The target was an RNase A-like domain-containing protein from Enterobacterales.

Target sequence: MARHIGQTDEQMIARLGVPKAPARASTFYNIRHAELLISDALSVKGHQIESALKYMQPGSRLRLDHRFNISTGRYIDKGTTSFKKSFGLRVIIEAKKLGDKTYYIVTAYPVP

Starting nanobody, numbered sequentially: QVKLEESGGGLVQAGGSLRLSCAASERSVIKMNTAWFRQAPGAEREFVAVIRRRGNSTYYADSVKGRFTISRDNAKVTVYLQMNNLKREDTAVYFCAVNDDDDVDYDDDDFYYWGQGTQVTVSS

Predicted complex (target, then binder):
Amino acid sequence: MARHIGQTDEQMIARLGVPKAPARASTFYNIRHAELLISDALSVKGHQIESALKYMQPGSRLRLDHRFNISTGRYIDKGTTSFKKSFGLRVIIEAKKLGDKTYYIVTAYPVP
Amino acid sequence: QVKLEESGGGLVQAGGSLRLSCAASERSVIKMNTAWFRQAPGAEREFVAVIRRRGNSTYYADSVKGRFTISRDNAKVTVYLQMNNLKREDTAVYFCAVNDDDDVDYDDDDFYYWGQGTQVTVSS
């Protein structure tokens, strides 16, 4: 998750410039914003998460996508020169031991 | 829901070859990044190779570069790992994994649909 928090333009461009590069680099503005956005999204999706965890094996993962009315961060696509504002959030969670419907966050990042 | 099934593992002598297959339940997988990872006993799971969702570009870990080839057959919705000149150090459980995201470094944490794994054992 650290590669998606408070990253500078130079850090994101460098991440796109290596052979194993992603097709897009994105960042939350800072850790406080990231925590607030993730907390809000998980709260709103509480019923969806509980329903999914009911049938998930421990160690399996779930992708959660959520849209906001405010910017979640900024991103740049590989092969372009313009940074853009994002309004989406992706959170990946992983089911813990069966029987208590708990999970932990594997990663999260802004998406367009 | 995406299901992945690895096959083609087994016991092989050093210097030999195996071809692993990762068959997917959904055609949507042909538009995803597909990677192979492996885990030796007592070790952390490590990246082996990826074939990217866009352009079918590939990337290999240094330890397998030049010996392993990843490829995709869209008609069969299957990704292959051709493993040549196998070494004892290649002994591991091999997993395929996919994601449909553009902002990934192809680390373990970036993948959320995983197969159950297939054992590859390289004997001397």

All structures and binding effects described here were computed, and none was measured.

## Aspartate 101 to glutamate

Mutating the binder's aspartate 101 to glutamate was predicted to weaken binding greatly compared with the reference, the best design so far and here the starting nanobody. In CDR3, Asp101 had formed salt bridges with the target's Arg24 and Arg90 and a hydrogen bond with its Tyr109. The variant could not be placed reliably on the target. Glutamate keeps the charge but reaches farther, so side-chain length seemed to matter.

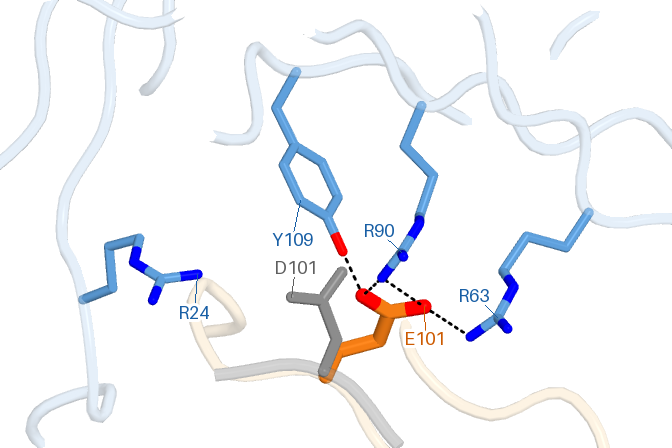
Aspartate 101 to glutamate near target Arg24, Arg90 and Tyr109, with the old side chain gray, the new one orange and target residues blue. These views use one predicted model apiece and draw its polar contacts as dashes; the text goes by what most predictions agree on, which may be fewer bonds.

## Aspartate 103 to glutamate, tyrosine 112 to arginine

Changing aspartate 103 to glutamate and tyrosine 112 to arginine put predicted binding far below the reference. Asp103 had paired with the target's Arg15 and hydrogen-bonded to its Ser26, while Tyr112 had rested against target Arg61, Arg63 and Ile92. No dependable complex emerged. A longer acid or a positive charge among arginines could each have been responsible.

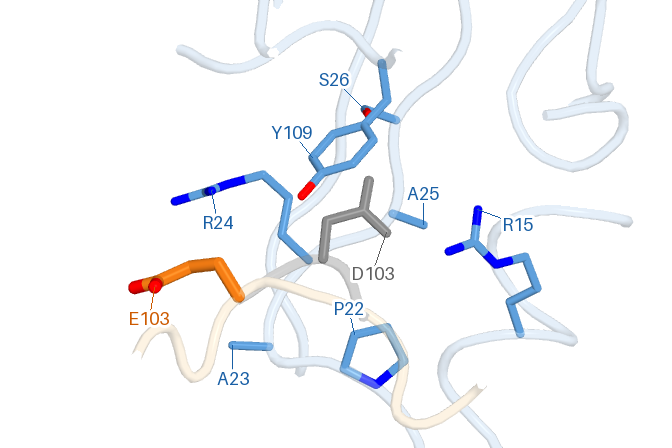
Aspartate 103 to glutamate beside target Arg15, Arg24 and Ser26.

## Aspartate 105 to arginine, aspartate 110 to tyrosine

The variant combining aspartate 105 to arginine with aspartate 110 to tyrosine was predicted to bind much more weakly than the reference. Both aspartates had formed salt bridges with the target's Arg3, and Asp105 also reached its helical Arg15. The variant's placement was uncertain, plausibly because the mutations together replaced attraction with repulsion.

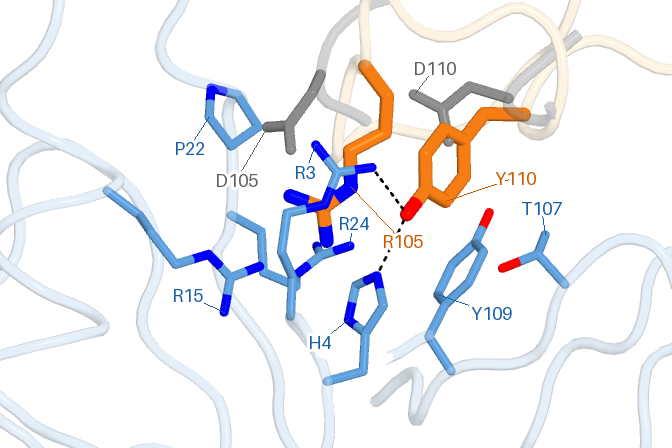
Aspartate 105 to arginine and aspartate 110 to tyrosine near target Arg3, His4 and Arg15.

## Tyrosine 106 to arginine

Modelled binding by the tyrosine 106 to arginine variant trailed the reference by a wide margin. The binder's ring had lain against Lys20 in a target loop, and the variant found no convincing fit. An aromatic face suits lysine's hydrocarbon stem, whereas arginine may have repelled its charged tip.

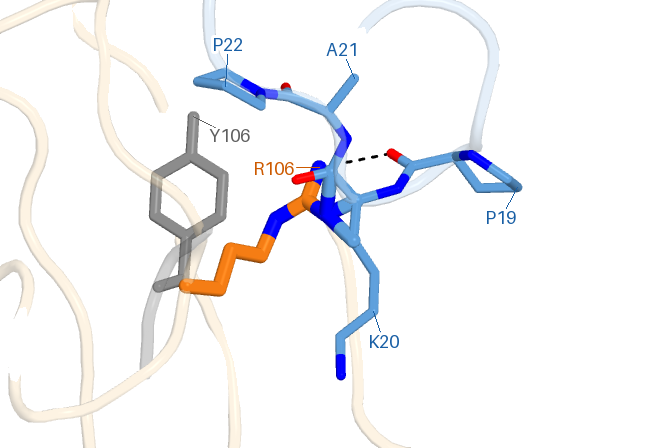
Tyrosine 106 to arginine beside target Pro19 and Lys20.

## Aspartate 109 to proline

After mutation of aspartate 109 to proline, the binder was expected to bind far more weakly. Asp109 had only leaned on the target's Val106, yet the variant had no well-defined binding position. Proline restricts the backbone and lacks an amide hydrogen, so it may have distorted CDR3.

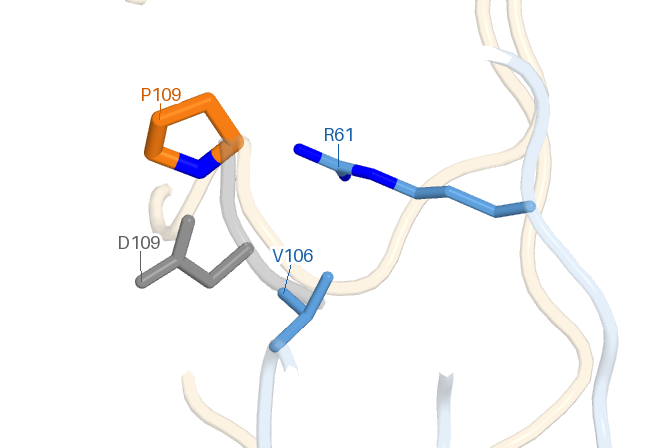
Aspartate 109 to proline, overlaid on the earlier design's pose, near target Arg61 and Val106.

## Tyrosine 112 to phenylalanine

Tyrosine 112 to phenylalanine was predicted to impair binding. The new ring still touched the target's Arg61, Arg63 and Ile92. Elsewhere, binder Asp101 lost its salt bridge to target Arg24, though framework Arg45 also escaped an unfavorable approach to target Arg61. The unchanged local contacts did not explain the decline.

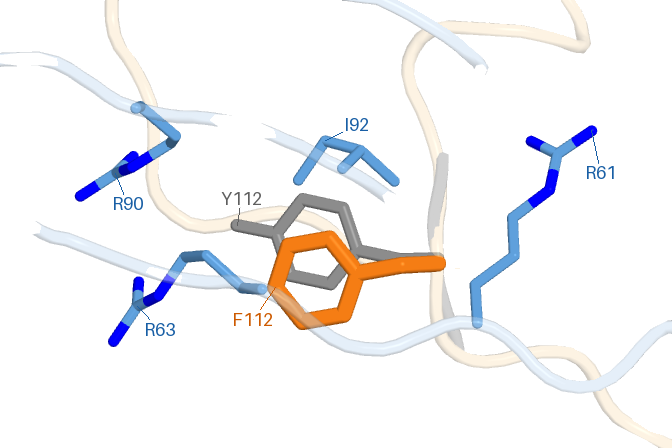
Tyrosine 112 to phenylalanine against target Arg61, Arg63 and Ile92.

## Valine 104 to phenylalanine

Assessment of valine 104 to phenylalanine placed its predicted binding below the reference. Both side chains only grazed the target's Arg3, Arg15 and Pro22. However, binder Phe47 lost contact with target Lys20, and binder Asp103 with target Tyr109, suggesting that the bulky ring shifted the fit without adding useful contact.

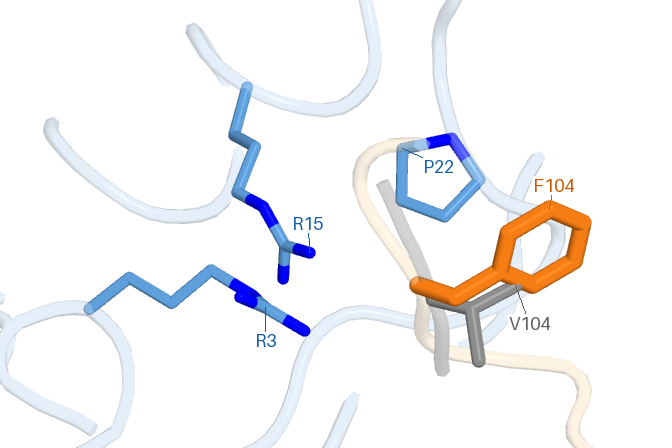
Valine 104 to phenylalanine near target Arg3, Arg15 and Pro22.

## Aspartate 109 to asparagine, tyrosine 113 to valine

For aspartate 109 to asparagine together with tyrosine 113 to valine, computed binding was stronger than that of the reference. Asn109 kept the contact with target Val106, and neither residue at binder position 113 touched the target consistently. Binder Tyr112 gained a hydrogen bond to target Arg63, and binder Arg45 no longer crowded target Arg61. A neutral amide may have suited the nonpolar valine better than an acid, but neither mutation was tested alone. Both were carried forward in the new reference.

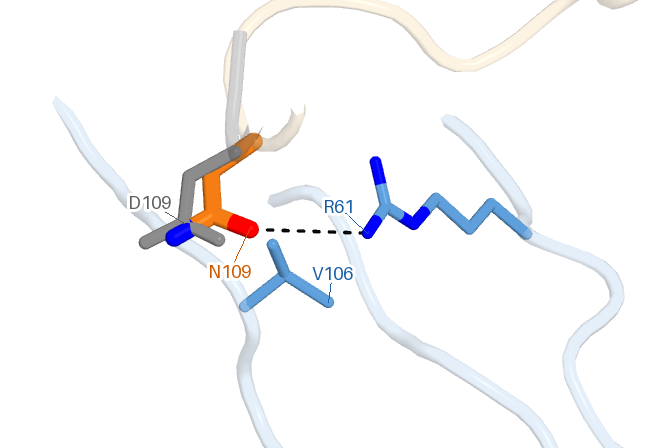
Aspartate 109 to asparagine beside target Arg61 and Val106.

## Arginine 52 to threonine, aspartate 100 to glutamine

With arginine 52 to threonine and aspartate 100 to glutamine, predicted binding fell well short of the reference. Arg52 in CDR2 had hydrogen-bonded to the backbone of target Pro19, and Asp100 had paired with target Arg63 and Arg90. The variant could not be positioned with confidence. Threonine is short and glutamine uncharged, so either interaction might have failed.

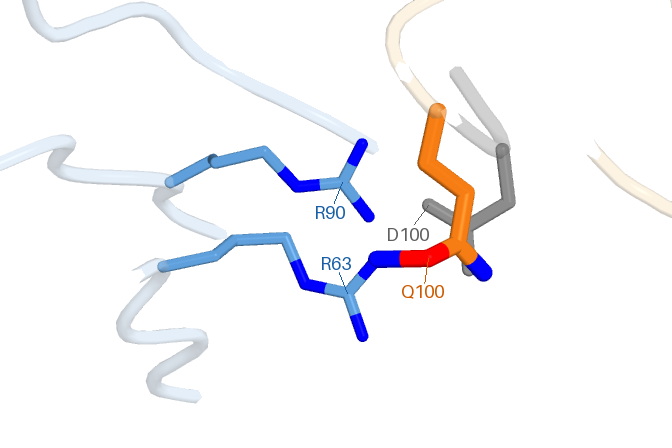
Aspartate 100 to glutamine near target Arg63 and Arg90.

## Aspartate 103 to methionine

Following mutation of aspartate 103 to methionine, modelled binding was much weaker. Asp103 had nestled against the target's Arg24 and Ala25, paired with its Arg15, and hydrogen-bonded to both the side chain and backbone of its Ser26. No trustworthy arrangement remained, likely because methionine cannot replace a carboxylate in such a polar site.

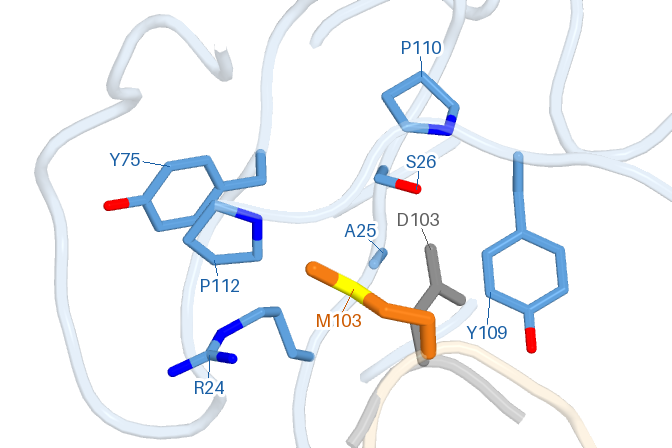
Aspartate 103 to methionine near target Arg24, Ala25, Ser26 and Tyr109.

## Arginine 52 to phenylalanine, valine 104 to phenylalanine

Arginine 52 to phenylalanine with valine 104 to phenylalanine was predicted to reduce binding severely, and the complex was poorly defined. A phenyl ring cannot donate the hydrogen bond that Arg52 had made to target Pro19. Phe104 alone had been less damaging, which pointed to an added cost at binder position 52, although the reference had since changed.

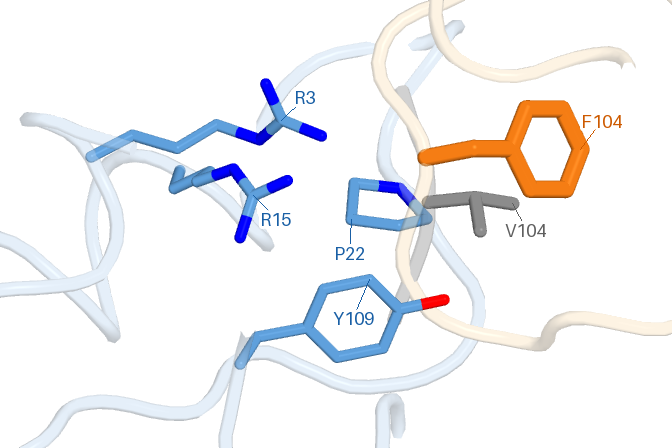
Valine 104 to phenylalanine near target Arg3, Arg15, Pro22 and Tyr109.

## Tyrosine 59 to lysine

Computation placed binding by the tyrosine 59 to lysine variant far below the reference. This CDR2 tyrosine had covered the target's Pro19 and Lys20, and the variant had no clear docking position. Lysine presumably gave up a flat contact surface while bringing like charges together.

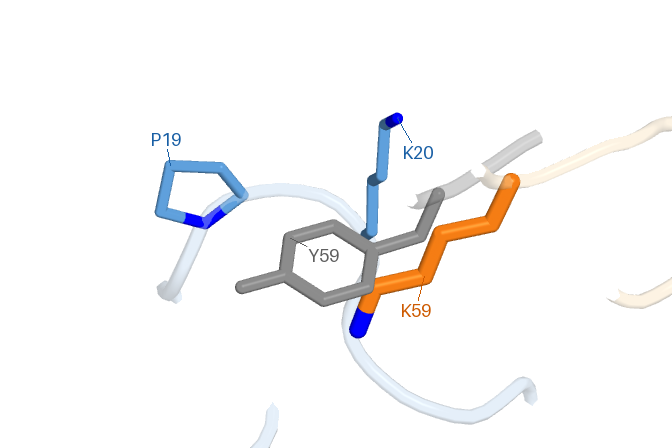
Tyrosine 59 to lysine beside target Pro19 and Lys20.

## Valine 104 to glutamate

The valine 104 to glutamate variant was expected to bind much less strongly than the reference. Val104 had only brushed the target's Arg3, Arg15, Pro22 and Tyr109. Despite those arginines, adding an acid left no credible complex. Glutamate may have been too long, or repelled the binder's neighboring aspartates.

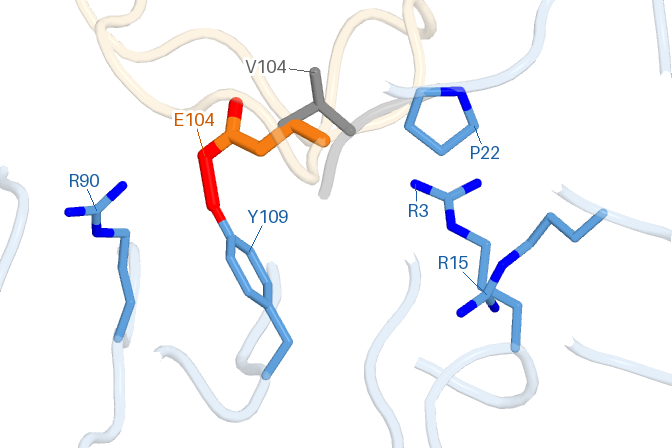
Valine 104 to glutamate near target Arg3, Arg15 and Arg90.

## Valine 104 to threonine

Predicted binding by the valine 104 to threonine variant surpassed the reference. Thr104 still made only glancing contact with target Arg3, Arg15 and Pro22, so no new bond explained the gain. Unlike phenylalanine or glutamate, threonine keeps valine's small, branched shape, and its hydroxyl may have suited the polar surroundings. This variant became the reference.

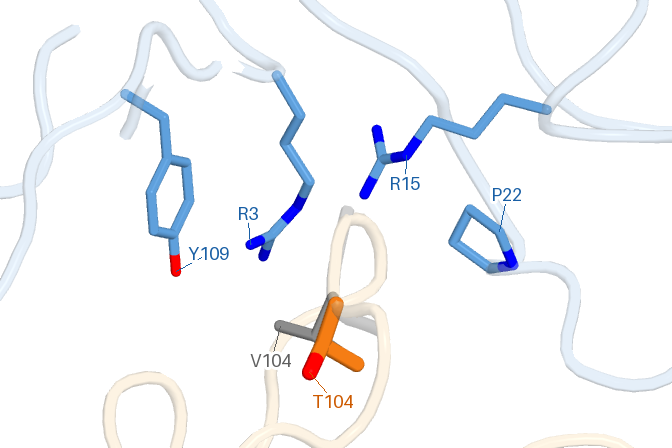
Valine 104 to threonine near target Arg3, Arg15 and Pro22.

## Aspartate 110 to tyrosine

After aspartate 110 to tyrosine, the binder was predicted to bind more weakly. The salt bridge to target Arg3 gave way to a hydrogen bond with target His4 and ring contacts with target His4 and Tyr109. Binder Asp101 gained a salt bridge to target Arg24, but binder Asp103 lost its hydrogen bond to His4, and binder Asp108 its salt bridge to target Arg61. The gains apparently did not repay the losses.

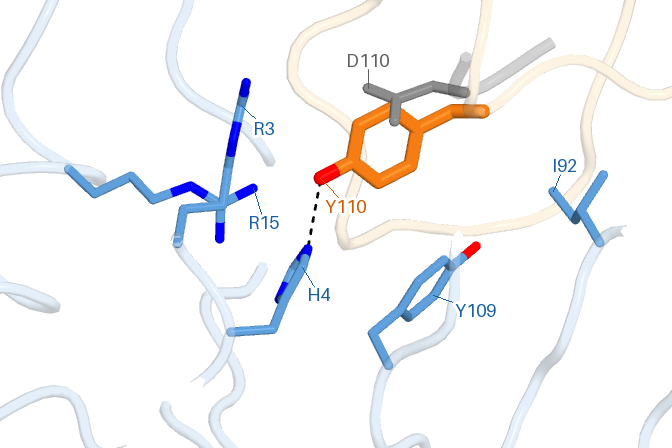
Aspartate 110 to tyrosine near target Arg3, His4 and Tyr109.

## Aspartate 103 to glutamine, tyrosine 112 to glutamate

Aspartate 103 to glutamine with tyrosine 112 to glutamate was expected to weaken binding. Gln103 still hydrogen-bonded to target Ser26 and reached the backbone of target Pro110, but lost the bonds to target Arg15 and His4. Glu112 paired with target Arg63 while leaving target Ile92. The salt bridges from binder Asp100 to target Arg90 and binder Asp108 to target Arg61 also disappeared, so the new pairing seemed insufficient compensation.

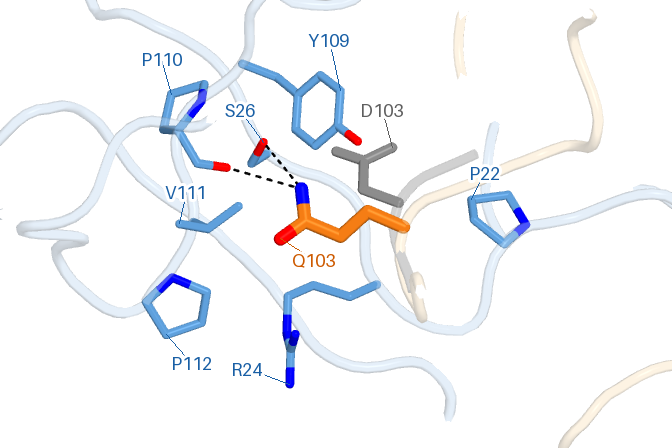
Aspartate 103 to glutamine near target Arg24, Ser26, Tyr109 and Pro110.

## Tyrosine 112 to alanine

Evaluation of tyrosine 112 to alanine put its predicted binding above the reference. Ala112 kept the contact with target Ile92 and gave up those with target Arg61 and Arg63. The contacts alone did not explain the gain. Since phenylalanine had not helped, removing the ring altogether may have left the arginines more room. Ala112 was carried forward.

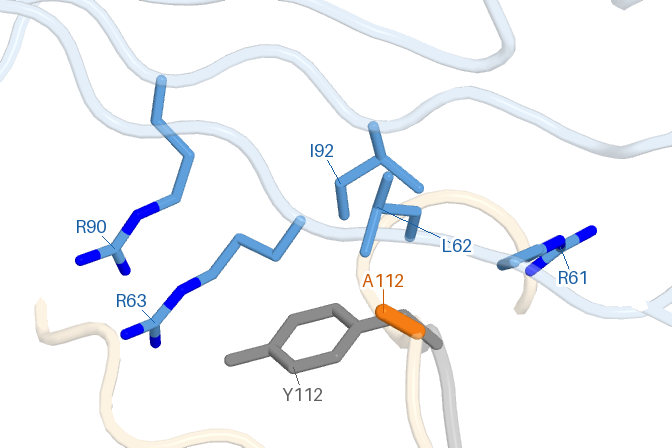
Tyrosine 112 to alanine near target Arg61, Arg63 and Ile92.

## Tyrosine 106 to methionine, alanine 112 to asparagine

For tyrosine 106 to methionine combined with alanine 112 to asparagine, modelled binding was far weaker than that of the reference, with no reliable placement. The mutations removed the ring beside target Lys20 and put a polar amide where alanine had met target Ile92. Either could have mattered.

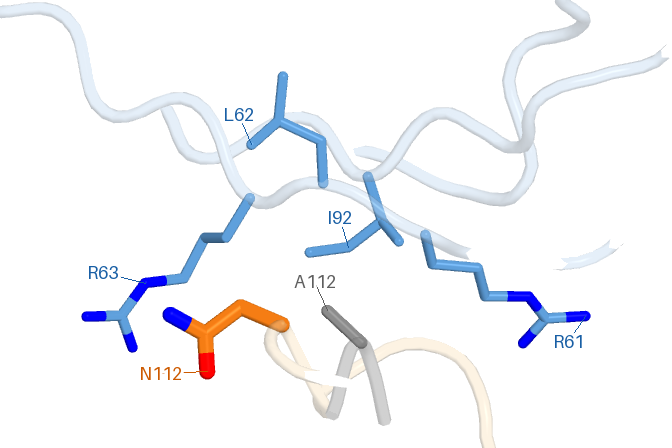
Alanine 112 to asparagine near target Arg61, Arg63 and Ile92.

## What the predictions favored

The best design carried valine 104 to threonine, aspartate 109 to asparagine, tyrosine 112 to alanine and tyrosine 113 to valine. Its interface was confidently modelled, and its predicted binding far exceeded that of the starting nanobody.

Final sequence: QVKLEESGGGLVQAGGSLRLSCAASERSVIKMNTAWFRQAPGAEREFVAVIRRRGNSTYYADSVKGRFTISRDNAKVTVYLQMNNLKREDTAVYFCAVNDDDDTDYDDNDFAVWGQGTQVTVSS

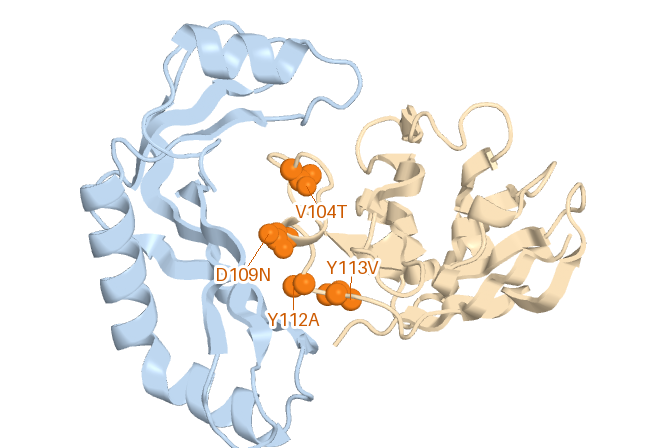
The final complex, with the target pale blue, the binder pale orange and side chains that differ from the start as orange spheres.

The predictions favored an acidic CDR3 matched to a basic target. Binder aspartates 100 to 103 engaged target Arg15, Arg24, Arg63 and Arg90, while aspartates 105, 107, 108 and 110 met target Arg3, Arg15, Lys20 and Arg61. Single mutations supported keeping aspartate at 101, 103 and 110.

Around the target's Pro19 and Lys20, the favored binder kept the rings of Phe47, Tyr59 and Tyr106, along with the hydrogen bond from Arg52. Gains came with compact, uncharged side chains: threonine at 104, alanine at 112 and, as a pair, asparagine at 109 with valine at 113.

The changes to avoid were positive charges facing the target's arginines and lysine, a longer acid at binder position 101, bulk or negative charge at 104, and proline at 109.